The starting design was a 125-residue nanobody against VP5. Its CDR2 lay along a target strand and the adjoining loop, its CDR3 set three phenylalanines against a largely nonpolar surface of strands and helices, and its CDR1 added a few contacts. Every structure here was predicted, and every binding outcome was computed from those structures rather than measured.

Target sequence: MNVFVYSMRDIKSDFMAPTYSSNDAVAMRNFESAIEQSHDVLFTHRSDFQLFRIGSFDTDTGVLTPEKLPVLIKDGKDVVG

Starting design: DVQLVESGGGLVQPGGSLRLSCAASGFTFNPGYMGWFRQAPGKEREFIGAINVDVGLKYYAISERGRFTISRDNSKNTLYLQMNSLRPEDTAVYYCAAAFFLFGGVDSASNWAYWGQGTLVTVSS

Predicted complex (target, then binder):
């Protein structure tokens, strides 16, 4: 199956280790929920974090296909709640 | 509030099998990841395996090669750990963990946001 690859960016440092989701909507919801449920800097400094889609991965063939450039999916400053 | 409750631990003889369960409740949306760790006395929590709940990708520690299987029943929000060919060195408290988003890889305990209280597995004659 083909899955999408996402990375959270800390604007004051680097892109973090990537993770997988089936689509942007699921990745965005998980990112928003992580911020909303956090008891640390992810909650208090959410404007420092951004969610990007960086590529796709085929779990049958092992082929990784990068995006030409990371695609901004959600900015932490826009997470309400 | 979010709760993770492990069950199925107990005393088992070497070579035996045991199935652990983790009942998840209080999530408005399913977490992105669920996983299993264990902690033997005097040691750090050790990664066993994890599942990406959305896409079903599974991750296993190399040390558990072929003996342990992770599965999840989405309809019951329950994570399972099937353990076969148990050895005395498998004796530990087994913890269920969850996270909406992981930032550093599945195998570091510090990356996981939610934890159960643990269930004790004792493997001895």
């Amino acid at each position: 199956m083909n899955v999408f690859v996402y990375s959270m960016r800390d604007i004051k440092s680097d892109f973090m280790a990537p993770t997988y989701s089936s689509n942007d909507a699921v990745a965005m919801r998980n990112f928003e929920s992580a911020i909303e449920q956090s008891h640390d800097v992810l909650f208090t400094h959410r404007s420092d974090f951004q969610l990007f889609r960086i590529g796709s991965f085929d779990t049958d063939t092992g082929v990784l296909t990068p995006e030409k450039l990371p695609v901004l999916i959600k900015d932490g400053k826009d997470v309400v709640g | 509030d979010v709760q993770l409750v492990e069950s199925g631990g107990g005393l088992v003889q070497p070579g035996g099998s045991l199935r652990l369960s983790c009942a998840a409740s209080g999530f408005t949306f399913n977490p992105g990841y669920m996983g299993w760790f264990r902690q033997a006395p005097g040691k750090e929590r050790e990664f066993i395996g994890a599942i990406n709940v959305d896409v079903g990708l599974k991750y296993y520690a190399i040390s558990e090669r072929g003996r342990f299987t992770i599965s999840r029943d989405n309809s019951k929000n329950t994570l399972y750990l099937q353990m076969n060919s148990l050895r005395p060195e498998d004796t530990a408290v087994y913890y269920c963990a969850a996270a909406f988003f992981l930032f550093g890889g599945v195998d570091s305990a510090s990356n996981w946001a939610y934890w159960g209280q643990g269930t004790l597995v004792t493997v001895s004659s």

Numbering is sequential along each chain, not by an antibody scheme. Each round mutated the template, meaning the best design so far.

## Round 1: F29S and N111D

With F29S and N111D applied, predicted binding stayed about the same. In CDR1, F29 had packed on target R29, whereas serine only grazed target R29 and S33. Position 111 in CDR3 made no steady contact in either form. The ring at 29 therefore seemed to contribute little, and the template was unchanged.

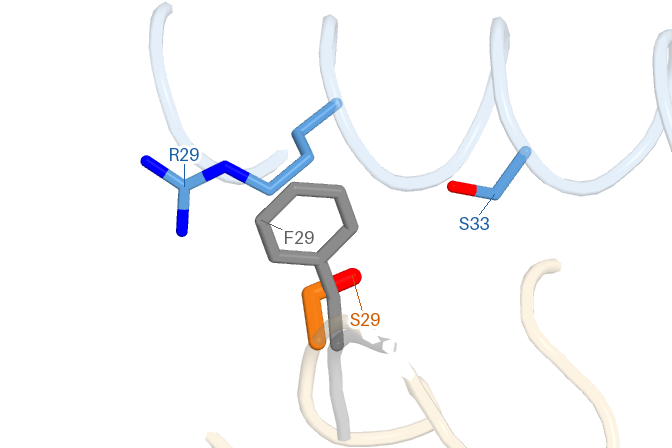
F29S is shown with the old side chain gray, the new one orange and target R29 and S33 blue. Here and below, any dashes link polar atoms that lie close in one sampled model; the text follows the consensus of the predictions, so the two can differ.

## Round 2: N52Y and Y59L

In the model, N52Y and Y59L appeared to leave the nanobody worse at binding. In CDR2, N52 had hydrogen-bonded to the backbone of target Y20, a residue that Y59 only brushed. The mutant could not be placed confidently, so losing that bond was a plausible but unconfirmed cause.

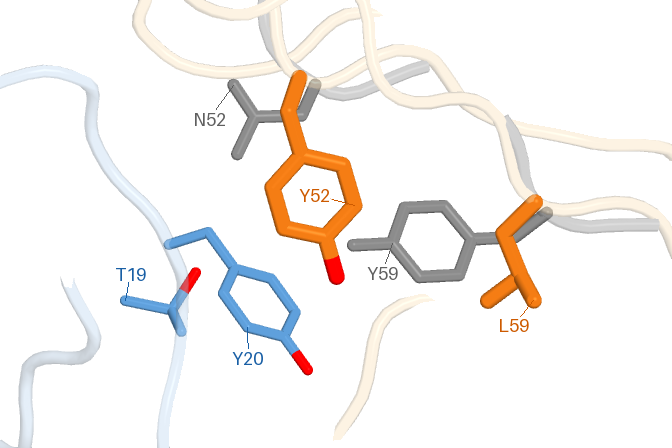
N52Y and Y59L are shown with target T19 and Y20.

## Round 3: L57F and F103L

Compared with the template, L57F and F103L produced tighter predicted binding. In CDR2, F57 kept leucine's contacts with target Y20 and T59 and also reached V3. In CDR3, L103 held target M8 and M16 but lost L42. The ring at 57 probably covered its nonpolar patch more fully, although this round did not separate the mutations. Both were carried forward.

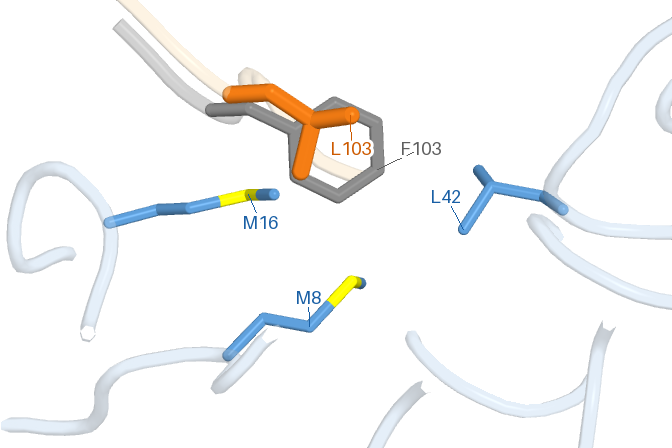
F103L is shown with target M8, M16 and L42.

## Round 4: F57N

F57N underperformed the template in predicted binding. Phenylalanine had rested on target V3, Y20 and T59, while the asparagine variant gave no reliable pose to inspect. A small polar amide was presumably a poor substitute on this surface.

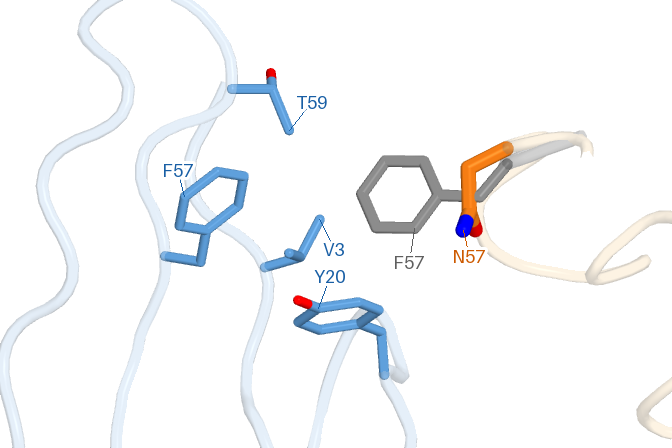
Binder F57N is shown with target V3, Y20, F57 and T59.

## Round 5: F57W

The prediction for F57W was a probable loss in affinity. Tryptophan kept target V3 and Y20 but traded T59 for the target's own F57, and binder V55 lost its packing on target S22. The larger ring may have nudged CDR2 out of position.

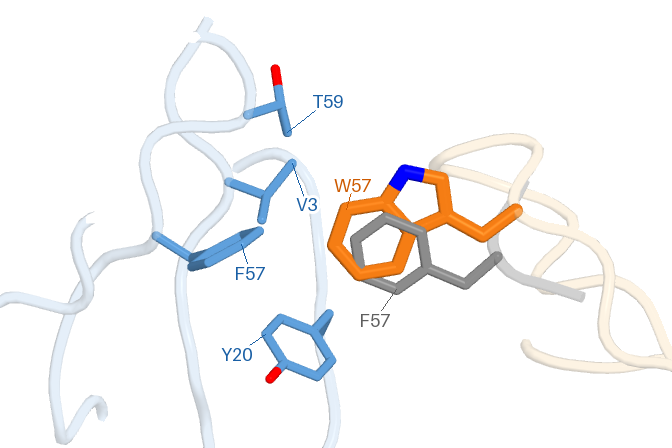
Binder F57W is shown with target V3, Y20, F57 and T59.

## Round 6: F29H

Taken alone, F29H was predicted to bind more tightly than the template. Where phenylalanine had simply leaned on target R29, histidine hydrogen-bonded to target R29 and S33 and packed on target R29 and N30. Binder F100 also regained contact with target N30. A ring that can donate and accept hydrogen bonds seemed to suit this polar helix face, and H29 joined the template.

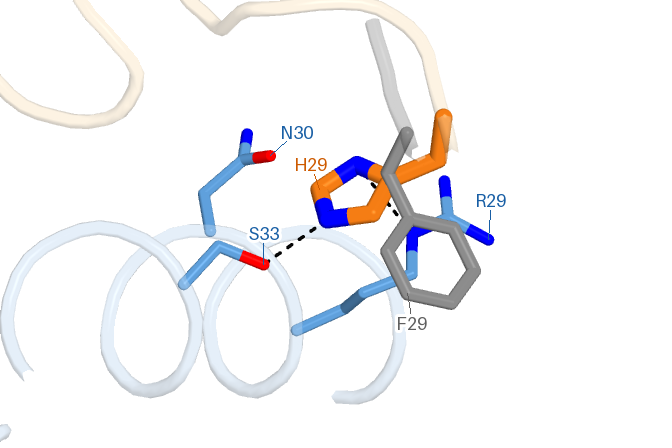
F29H is shown with target R29, N30 and S33.

## Round 7: D54F and F101W

With D54F and F101W applied, modelled binding weakened. In CDR2, D54 had hydrogen-bonded to the backbone and side chain of target S22; phenylalanine only packed on target V26 and N30, and binder V55 lost S22 too. In CDR3, W101 kept phenylalanine's contacts with target M8, T19, N30, F31 and L51 and added Y6 and A27. New hydrogen bonds also formed to target N30. Losing the grip on S22 may have outweighed these gains, though tryptophan could also have crowded its site.

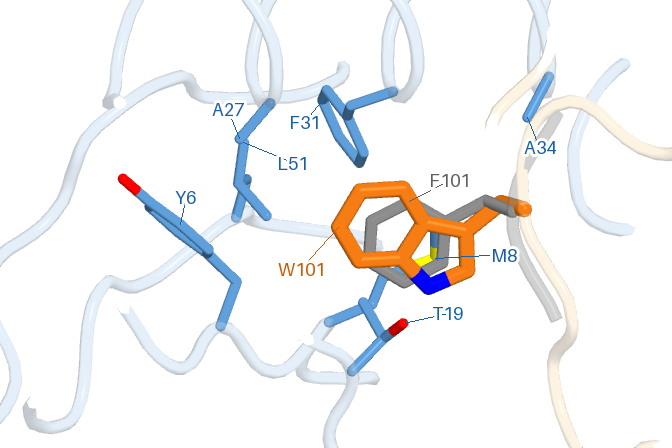
F101W is shown with target Y6, M8, T19, A27, F31, A34 and L51.

## Round 8: N52L and F57L

In the model, N52L and F57L left the nanobody far worse at binding. L52 packed on target Y20 but could not replace asparagine's hydrogen bond to its backbone, and L57 retained only target T59. Nearby contacts shifted: binder Y33 bonded to the Y20 backbone, D54 lost target V26, and V55 exchanged target S21 for M1. Together the mutations probably unsettled CDR2.

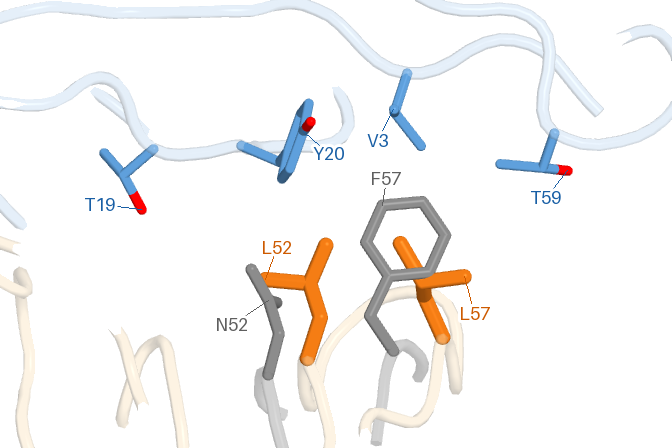
F57L and N52L are shown with target V3, T19, Y20 and T59.

## Round 9: F101R

Relative to the template, F101R produced looser predicted binding. Arginine hydrogen-bonded to target T19 but gave up target M8, N30, F31 and L51. Binder L103 also lost target M16 and L42, both of which it touched in this template. A charged group probably fitted this mostly hydrophobic pocket poorly, even with a hydrogen bond in return.

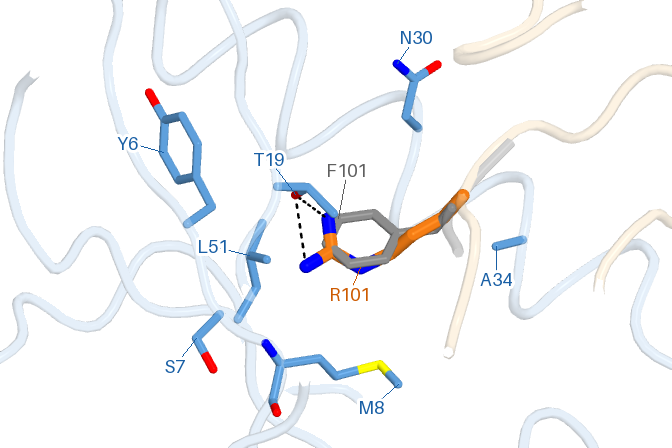
F101R is shown with target residues including M8, T19, N30 and L51.

## Round 10: H29S and F57L

H29S with F57L fell far short of the template in predicted binding. Serine still packed on target R29 and bonded to target S33, but lacked histidine's bond to R29 and its contact with target N30, which binder F100 also lost. L57 no longer reached target V3. Both smaller side chains covered less surface, and either or both could have driven the loss.

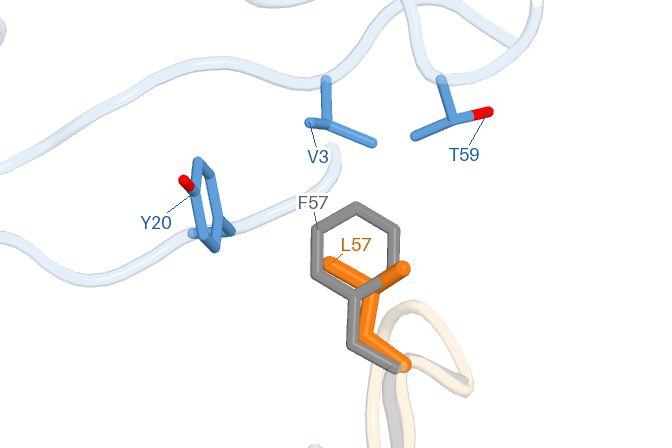
F57L is shown with target V3, Y20 and T59.

## Round 11: N30Y and D54L

The prediction for binder N30Y with D54L was a large loss in affinity. In CDR1, position 30 went from grazing target N30 to bonding with it through the binder's backbone, and H29 gained a bond to the same residue. L54 packed on target S21 and V26 but lost aspartate's hydrogen bonds to S22, from which binder V55 also withdrew. As in round 7, this suggested that the S22 bonds mattered, though D54 was never mutated alone.

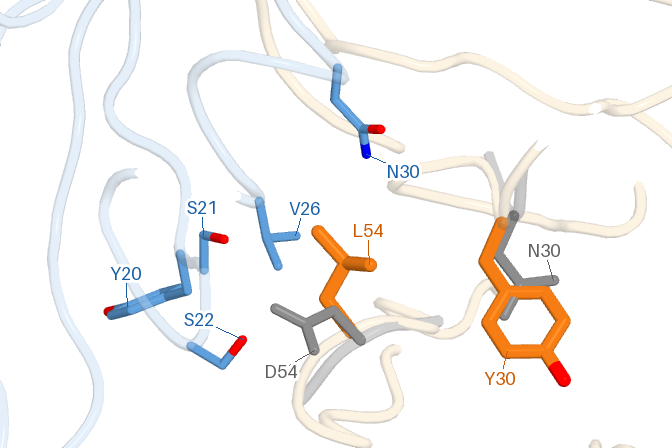
Binder D54L and N30Y are shown with target Y20, S21, S22, V26 and N30.

## Round 12: F100Q

On its own, F100Q was expected to bind far less tightly than the template. This CDR3 phenylalanine had spanned target N30, S33, A34 and Q37, while glutamine kept only S33 and A34. Binder L103 also lost target L42. A broad, flat ring probably covered the helix better than a flexible polar chain could.

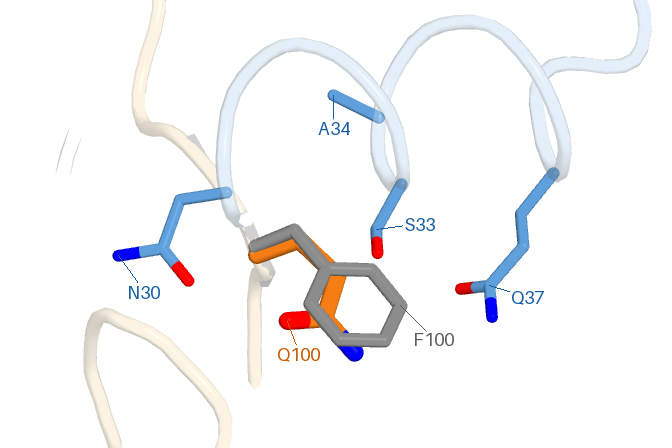
F100Q is shown with target N30, S33, A34 and Q37.

## Round 13: Y33S and F100Y

With Y33S and F100Y applied, modelled binding strengthened. In CDR1, serine gave up tyrosine's hydrogen bond to target T19 and made no steady contact. Y100 kept a ring against target S33, A34 and Q37 but lost target N30, while binder H29 gained packing on target S33. These contacts did not readily explain the gain, and neither mutation could be credited alone. Both entered the template.

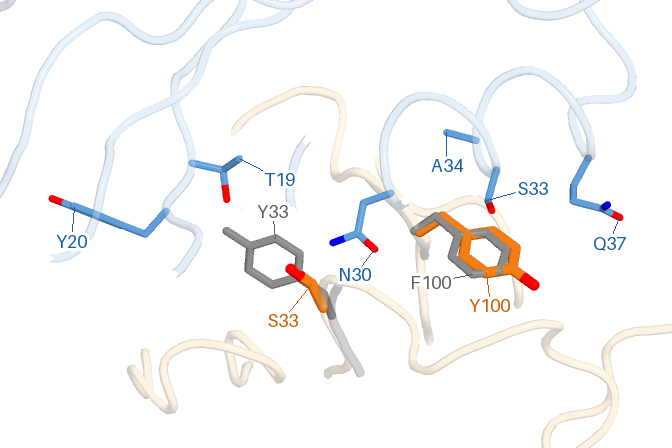
Binder F100Y and Y33S are shown with target T19, Y20, N30, S33, A34 and Q37.

## Round 14: V55A and G105Y

In the model, V55A and G105Y appeared to make a poorer binder. In CDR2, V55 had packed on target V3, Y20 and S21, whereas alanine only skimmed V3 and Y20. In CDR3, Y105 settled against target A17, which glycine had hardly reached. That contact may not have repaid the lost valine packing, or the loop may have needed glycine's flexibility.

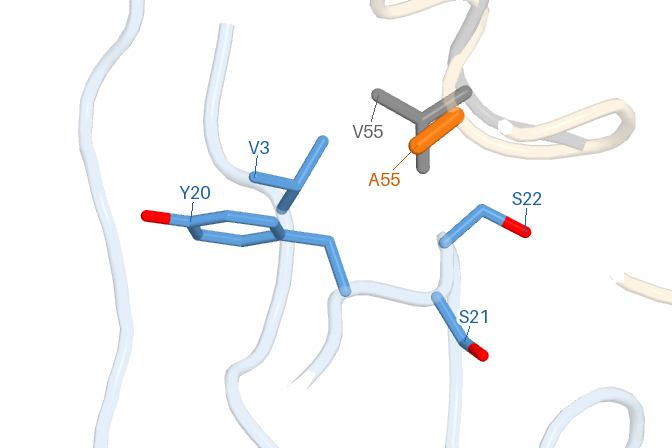
V55A is shown with target V3, Y20, S21 and S22.

## Round 15: V55D

Against the template, V55D produced far looser predicted binding. Aspartate touched target M1 and V3 but left Y20 and S21. Binder F57 lost target V3, although binder Y59 gained packing on Y20. Stripping water from a charge is costly, which probably made aspartate a poor match for this nonpolar patch.

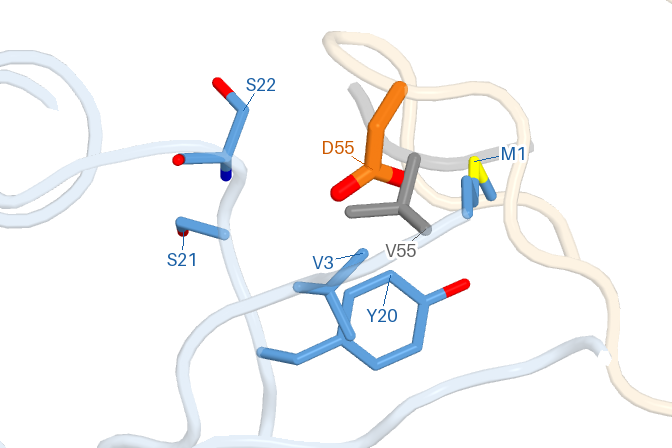
V55D is shown with target M1, V3, Y20, S21 and S22.

## Round 16: G104E

G104E underperformed the template in computed binding. Glycine and glutamate alike only brushed target A17, so the contacts did not explain the loss. The added charge or reduced backbone freedom in CDR3 may have been responsible.

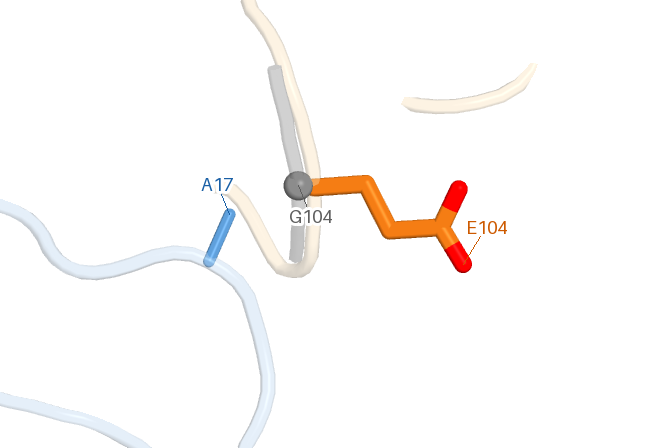
G104E is shown with target A17.

## The final design

The best design was the template from round 13, carrying F29H, Y33S, L57F, F100Y and F103L. Its predicted binding was far better than that of the starting design, and its interface was modelled with moderate confidence.

Final design: DVQLVESGGGLVQPGGSLRLSCAASGFTHNPGSMGWFRQAPGKEREFIGAINVDVGFKYYAISERGRFTISRDNSKNTLYLQMNSLRPEDTAVYYCAAAYFLLGGVDSASNWAYWGQGTLVTVSS

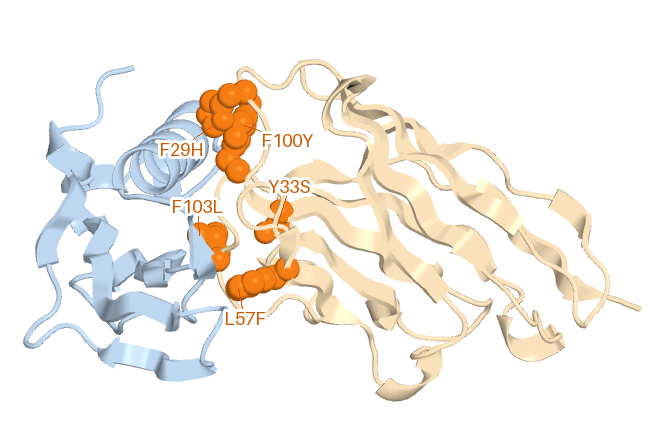
The final complex is shown with the target pale blue, the binder pale orange and side chains that differ from the start as orange spheres.

## What the predictions favored

Along the target helix, the predictions favored rings on the binder: a hydrogen-bonding histidine at 29, and tyrosine or phenylalanine at 100. Around target M8 they favored hydrophobic side chains, with F101 in the pocket and L103 beside it. In CDR2 they favored short polar side chains, N52 and D54, bonding to target Y20 and S22, together with V55 and F57 covering target V3 and Y20. The evidence for positions 52, 54 and 103 came only from paired mutations.

The predictions argued against the charges tried at binder positions 55, 101 and 104, amides in place of the rings at 57 and 100, tryptophan at 57, and trading CDR2's hydrogen bonds for hydrophobic bulk. Matching each side chain's size and polarity to its patch of VP5 appeared to matter more than adding contacts.